# Designing a minibinder for a Planctomycetales PDZ protein

The target is a PDZ domain-containing protein from Planctomycetales, and this sequence may be just one domain of it.

Target: MTLDLDEGWKRQGDLSWRVSSWNLRKMTTGGLVLETADPARRRAARIDPDATALVVAYVGQYGEHAAGKEAGFLKDDLIVAFDGRKDLRSESELFAYALEERRPGERVSVTVLRDGREIELTLPMQR

The site includes the target's helical residues W22, N23, K26, E64 and H65, strand residues V33, A57 and Y58, and loop residues Y62 and R127. The binder has 66 residues and contacts it mainly through two helices.

Starting binder: SIEDMTPQELLIMIHILDDIIMEIEYGYDKAGIPLSPEIKDFLEFLASIVKELDDVFDRKLEELNQ

Computed backbone of the complex, before any changes:
């Protein structure tokens, strides 16, 4: 087998590799499972309906899925900005942005709301 | 042996094992069932295997880039 060796090859939708959503989470969110915040949560946080509001539903605990845990994310954190973007409306949109615009080894700033405070955390983009 | 695997085989195995790890840990969380010590040990073992596969994969990629 001969591989295309550029950095993004496994992220390019090559069907022979069959990348799952779990792999995409490892690559882009350090193992966080994200869910779009419901309207009540958005109103309480004063976030526009089209703005980024992604709840951390789960924090991975093992292997490279634990990168979000090590970065300081907690279950129920509300992500309101990812890499400066406030217009990523779903986990899938975040995946697409990160895979297209970032490379493994880069670090991405993430703003979360926790207990009414904004907290800045950093995620590694992983292979 | 892992050293005999092609980079494609290594990557496929890495992805499969990563899926298994998260399916187990998240599955227990969703069900509200705590992980037993035995399952924690198994997850750590799988994570260690993924690390070894990753290291071999990186080495083989570097060899191809030379």
């Amino acid at each position: 087998m001969t591989l295309d060796l550029d950095e993004g090859w496994k992220r390019q939708g090559d069907l022979s590799w069959r990348v799952s959503s779990w792999n995409l989470r490892k690559m882009t969110t350090g193992g966080l499972v994200l869910e779009t915040a419901d309207p009540a949560r958005r109103r309480a946080a004063r976030i526009d309906p089209d703005a980024t509001a992604l709840v951390v539903a789960y924090v991975g605990q093992y292997g490279e899925h634990a990168a979000g845990k090590e970065a300081g994310f907690l279950k129920d954190d509300l992500i309101v900005a990812f890499d400066g973007r406030k217009d990523l409306r779903s986990e899938s949109e975040l995946f697409a942005y990160a895979l297209e615009e970032r490379r493994p080894g880069e670090r991405v700033s993430v703003t979360v709301l926790r207990d009414g405070r904004e907290i800045e955390l950093t995620l590694p983009m992983q292979r | 042996s892992i050293e005999d695997m092609t980079p494609q085989e290594l990557l496929i195995m890495i992805h499969i094992l990563d899926d298994i790890i998260m399916e187990i840990e998240y599955g227990y969380d969703k069900a509200g069932i705590p992980l037993s010590p035995e399952i924690k040990d198994f997850l750590e073992f799988l994570a260690s295997i993924v690390k070894e596969l990753d290291d071999v994969f990186d080495r083989k990629l570097e060899e191809l880039n030379q």

All structures and binding changes here are computed predictions, not observations. Each variant carries one swap and is compared with the parent sequence, the best design so far.

## H15Y

Evaluate H15Y: better binder, worse binder, or equivalent?

Prediction: Better binder. In the binder's first helix, H15 packs against target N23. Tyrosine keeps that contact, adds a backbone hydrogen bond with N23, and reaches target W17, M27 and R127. The larger ring probably covers more of this surface. Y15 joins the parent sequence.

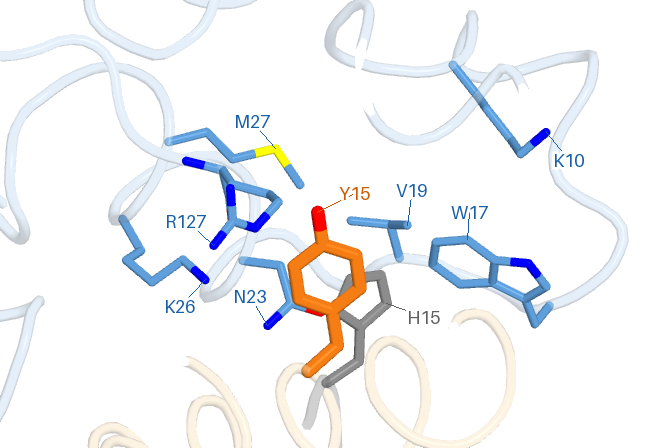
H15Y near target W17, N23, M27 and R127, with the old side chain gray, the new one orange and target residues blue. Each close-up shows one of several predicted models, with close polar atoms joined by dashes; only those that persist from model to model count as bonds in the text.

## N65S

Does binding survive N65S intact?

Prediction: Yes, essentially intact. Near the end of the binder's second helix, neither side chain touches the target consistently. The parent keeps N65.

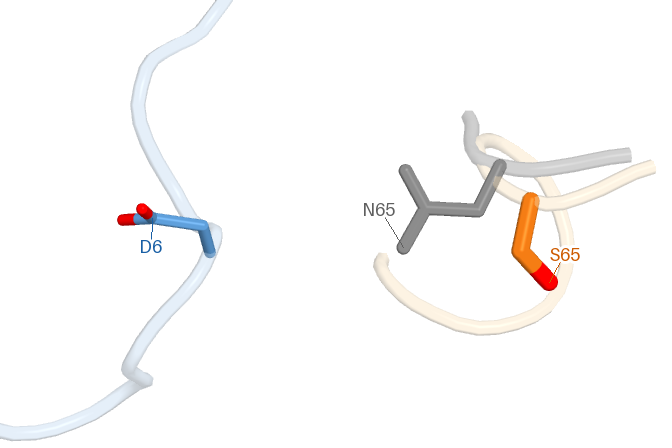
N65S, shown with target D6.

## Y26D

How does binding shift, if at all, with Y26D?

Prediction: It shifts sharply downward. The binder's Y26, in the first helix, rests against target W22, V33 and Y58. With aspartate, the model finds no reliable bound arrangement. A short, charged side chain likely suits this hydrophobic patch poorly.

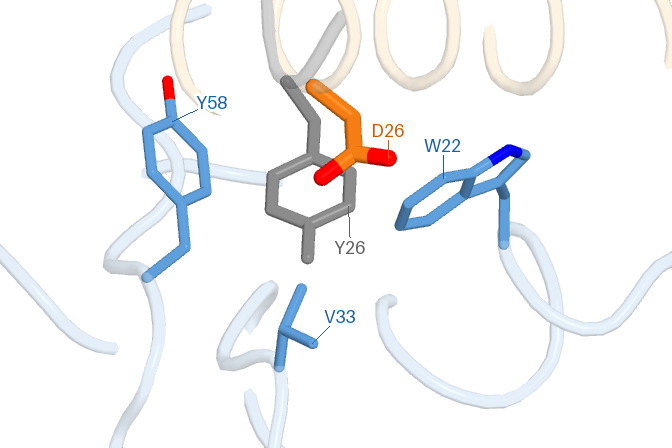
Y26D overlaid on the parent's pose, with target W22, V33 and Y58.

## K40V

Identify the impact of K40V on binding strength.

Prediction: Binding strength decreases. Lysine and valine alike only graze target Y62 from the second helix. Binder L61 loses its contact with target D6, but that also happens with the neutral N65S, so the contacts leave this drop unexplained.

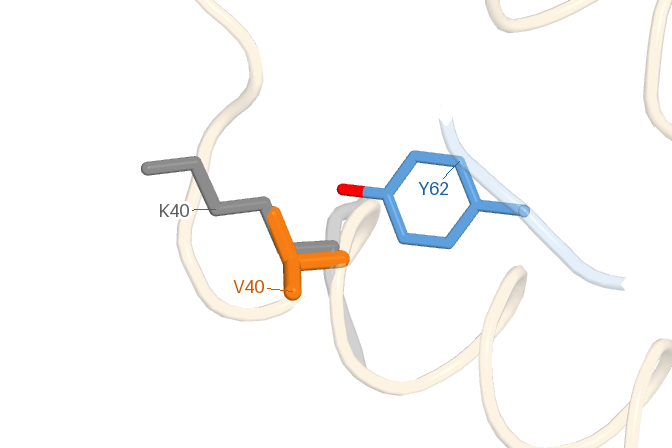
K40V beside target Y62.

## D18T

Could you tell me whether D18T improves affinity?

Prediction: No, affinity drops steeply. The binder's D18, in the first helix, forms a salt bridge with target K26 and a backbone hydrogen bond with target H65. Threonine touches target N23 and H65 but makes neither bond. Losing them apparently outweighs any relief from repulsion by the target's nearby E64.

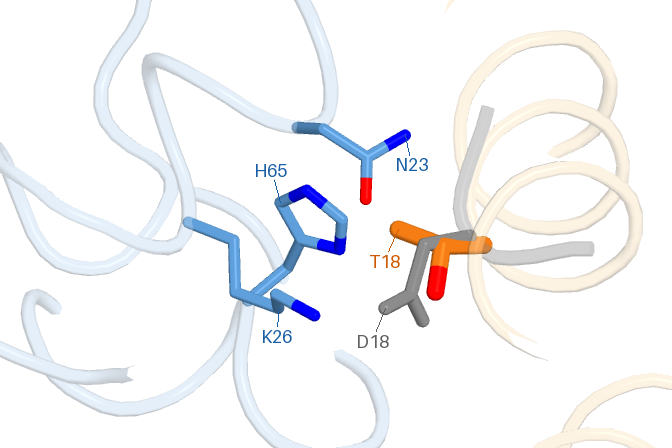
D18T among target N23, K26 and H65.

## Y26V

Evaluate Y26V: better binder, worse binder, or equivalent?

Prediction: A far worse binder. Valine still meets target W22 and Y58 but falls short of target V33. Together with Y26D, this suggests that the patch needs a large ring, and that hydrophobicity alone is not enough.

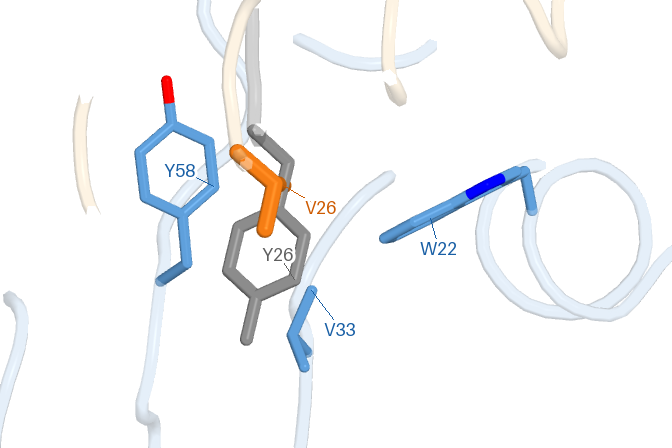
Y26V with target W22, V33 and Y58.

## I21F

Does binding survive I21F intact?

Prediction: No, it weakens greatly. The binder's I21 lies against target H65 from the first helix, whereas phenylalanine contacts target Y62 instead. The ring may be too bulky for the space isoleucine fills.

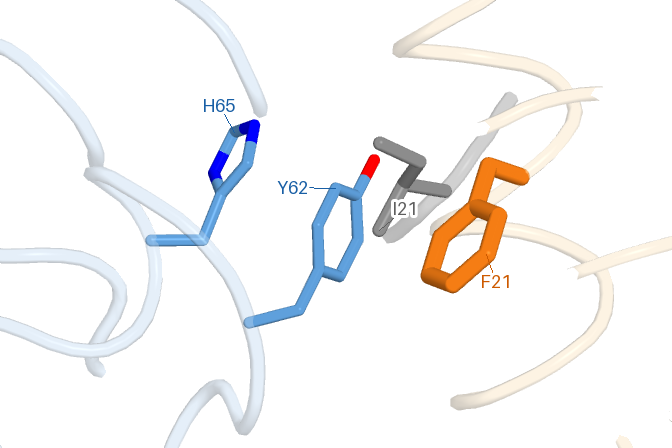
I21F near target Y62 and H65.

## D54S

Can you say how binding shifts, if at all, with D54S?

Prediction: It shifts downward. In the parent sequence, second-helix D54 forms a salt bridge with target R127 while sitting near the like-charged target E64. Serine removes the repulsion but hardly reaches R127, probably giving up more than it gains.

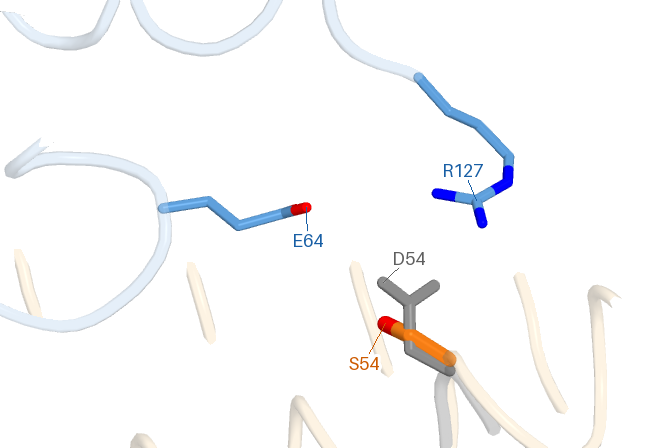
D54S with target E64 and R127.

## L11D

Identify the impact of L11D on binding strength.

Prediction: Binding strength decreases. The binder's L11, in the first helix, packs against target R127. Aspartate contacts target R11 instead, and binder Y15 loses its backbone hydrogen bond with target N23. The swap may unsettle this end of the helix.

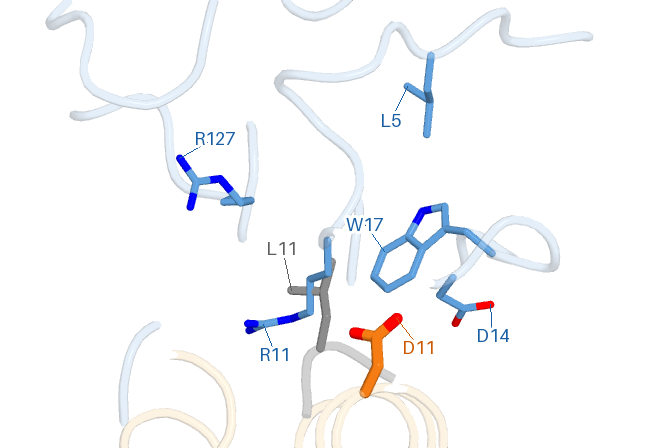
L11D with target R11, W17 and R127.

## D29T

Please tell me whether D29T improves affinity.

Prediction: No, affinity is about steady. From the first helix, both side chains lean on target Y58. The starting design's salt bridge between D29 and target K75 is already absent in the parent sequence, so the charge seems dispensable. D29 stays.

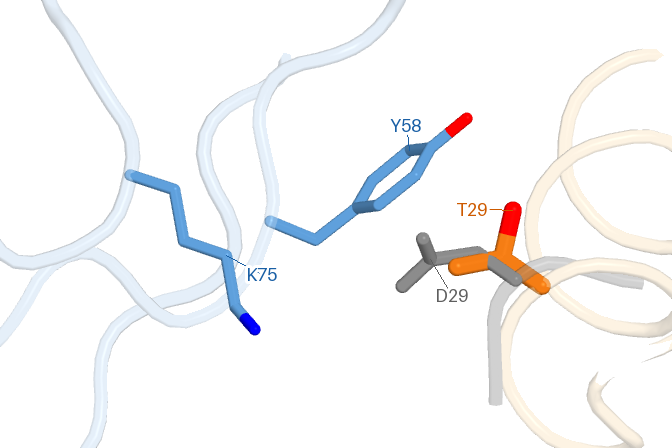
D29T near target Y58 and K75.

## D54H

Evaluate D54H: better binder, worse binder, or equivalent?

Prediction: Roughly equivalent. Histidine gives up the salt bridge but packs against target R127 and hydrogen-bonds to target E64. These contacts plausibly provide the compensation that serine lacks. The parent keeps D54.

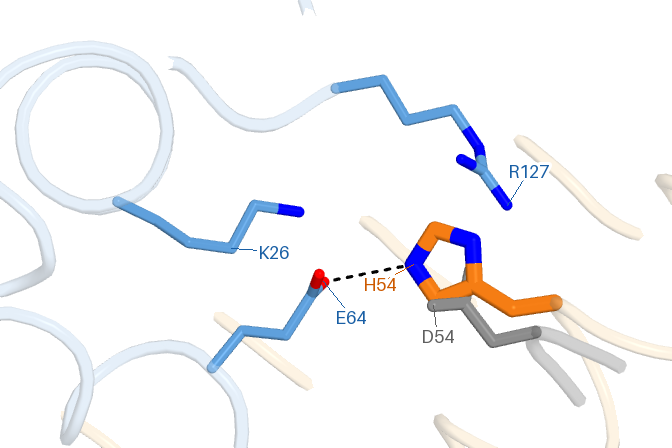
D54H among target K26, E64 and R127.

## L43F

Does binding survive L43F intact?

Prediction: No, it weakens greatly. The binder's L43, in the second helix, packs against target Y62. Phenylalanine holds no lasting target contact, and the binder shifts position, losing the bond between its Y15 and target N23. The ring probably does not fit leucine's space.

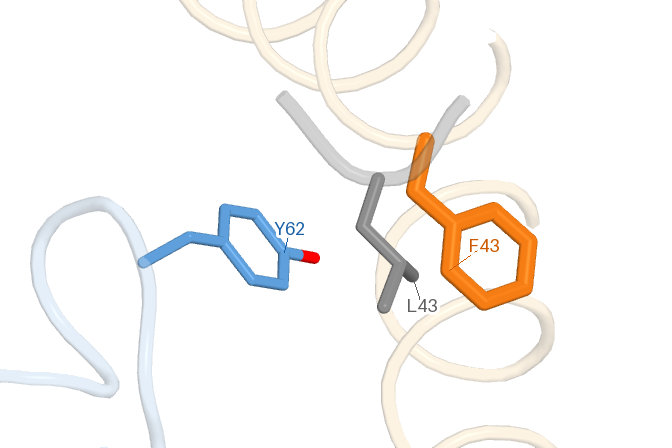
L43F beside target Y62.

## L43A

How does binding shift, if at all, with L43A?

Prediction: It shifts sharply downward. Alanine also loses target Y62, and binder Y15 again loses its bond with target N23. Since larger and smaller side chains both fare badly, leucine's size and shape appear to matter.

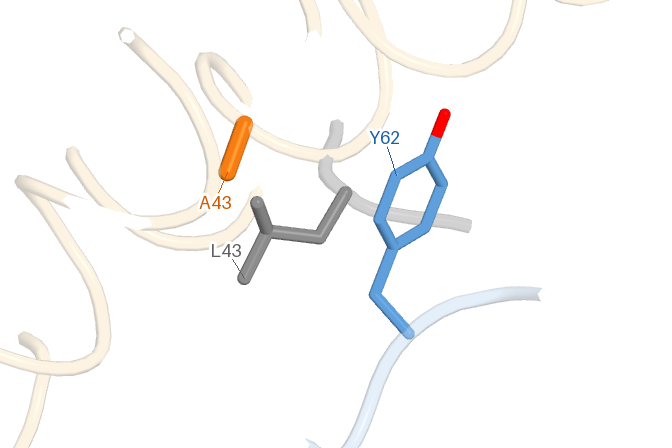
L43A beside target Y62.

## E23K

Identify the impact of E23K on binding strength.

Prediction: Binding strength decreases. The binder's E23, in the first helix, packs against target W22 and hydrogen-bonds to it. Lysine retains only the packing, likely because its amine cannot accept a hydrogen bond from the tryptophan's ring NH.

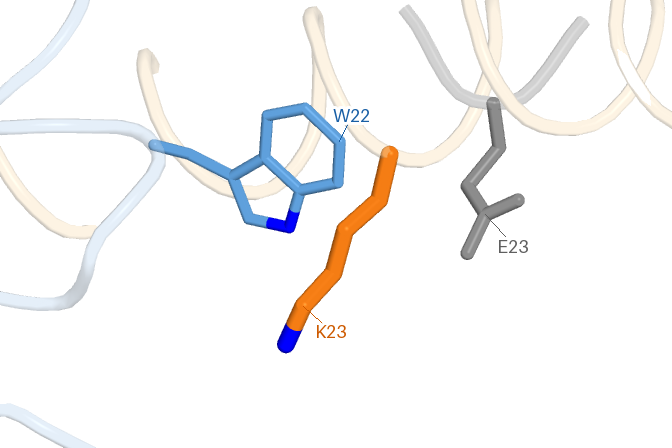
E23K beside target W22.

## L11W

Could you tell me whether L11W improves affinity?

Prediction: No, affinity drops. Tryptophan loses leucine's contact with target R127 and finds no stable replacement, although binder Y15 gains hydrogen bonds to the target backbone at R18 and S20. Both swaps here lose R127, but so does L11 in the neutral D54H variant, making this a partial explanation at best.

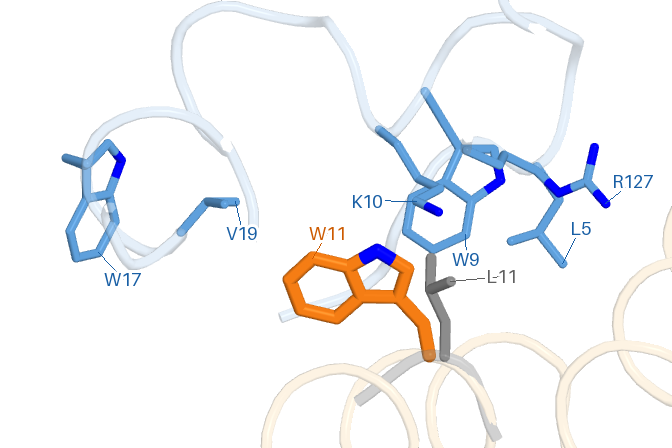
L11W with target W9, W17 and R127.

## D29Y

Evaluate D29Y: better binder, worse binder, or equivalent?

Prediction: Better binder. Tyrosine keeps aspartate's packing against target Y58 and adds a hydrogen bond to the backbone of target A57. Its reach, which threonine lacks, probably explains the gain, which comes even though binder Y15 loses contact with target R127. Y29 joins Y15 in the parent sequence.

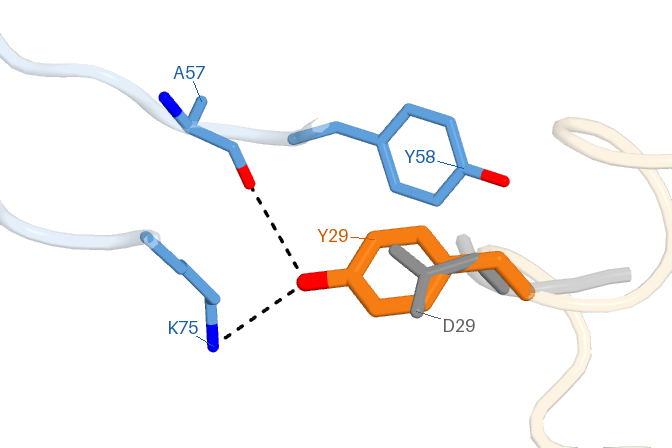
D29Y with target A57, Y58 and K75.

## K40V alongside Y29

Does binding survive K40V intact in this parent sequence?

Prediction: Yes, essentially intact. Both side chains again just brush target Y62. The contacts do not explain why the swap costs binding in the earlier parent but not here. K40 stays.

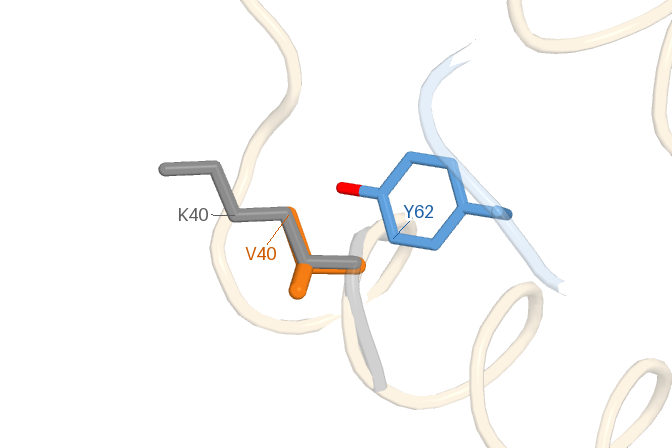
K40V beside target Y62, in the binder carrying Y29.

## The resulting design

The best design carries H15Y and D29Y. It is predicted to bind far better than the starting binder, with a confidently modelled interface.

Final binder: SIEDMTPQELLIMIYILDDIIMEIEYGYYKAGIPLSPEIKDFLEFLASIVKELDDVFDRKLEELNQ

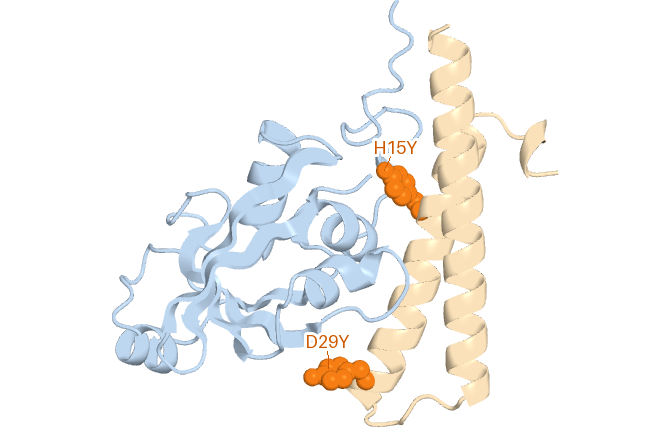
The final complex, with the target pale blue, the binder pale orange and the side chains changed from the start as orange spheres.

## What this target wants

The predictions favor tyrosines along the binder's first helix: Y15 against target N23 and M27, Y26 on the patch formed by target W22, V33 and Y58, and Y29 reaching the backbone of target A57. They favor acidic side chains at binder position 18, paired with target K26, and at 23, bonding to target W22. Binder position 54 does best when it engages target R127, through either aspartate or histidine.

Medium-sized aliphatic side chains are preferred at binder L11, I21 and L43, facing target R127, H65 and Y62 respectively. Binder M22 and E25 also make extensive contacts, including with target Y58, but no variant tests them.

The predictions argue against aromatic rings at binder positions 11, 21 and 43, shrinking 26 or 43, placing aspartate at 11, and giving up the polar contacts at 18, 23 or 54 without replacement. The swaps tried at 40 and 65, which have little or no target contact, bring no predicted gain.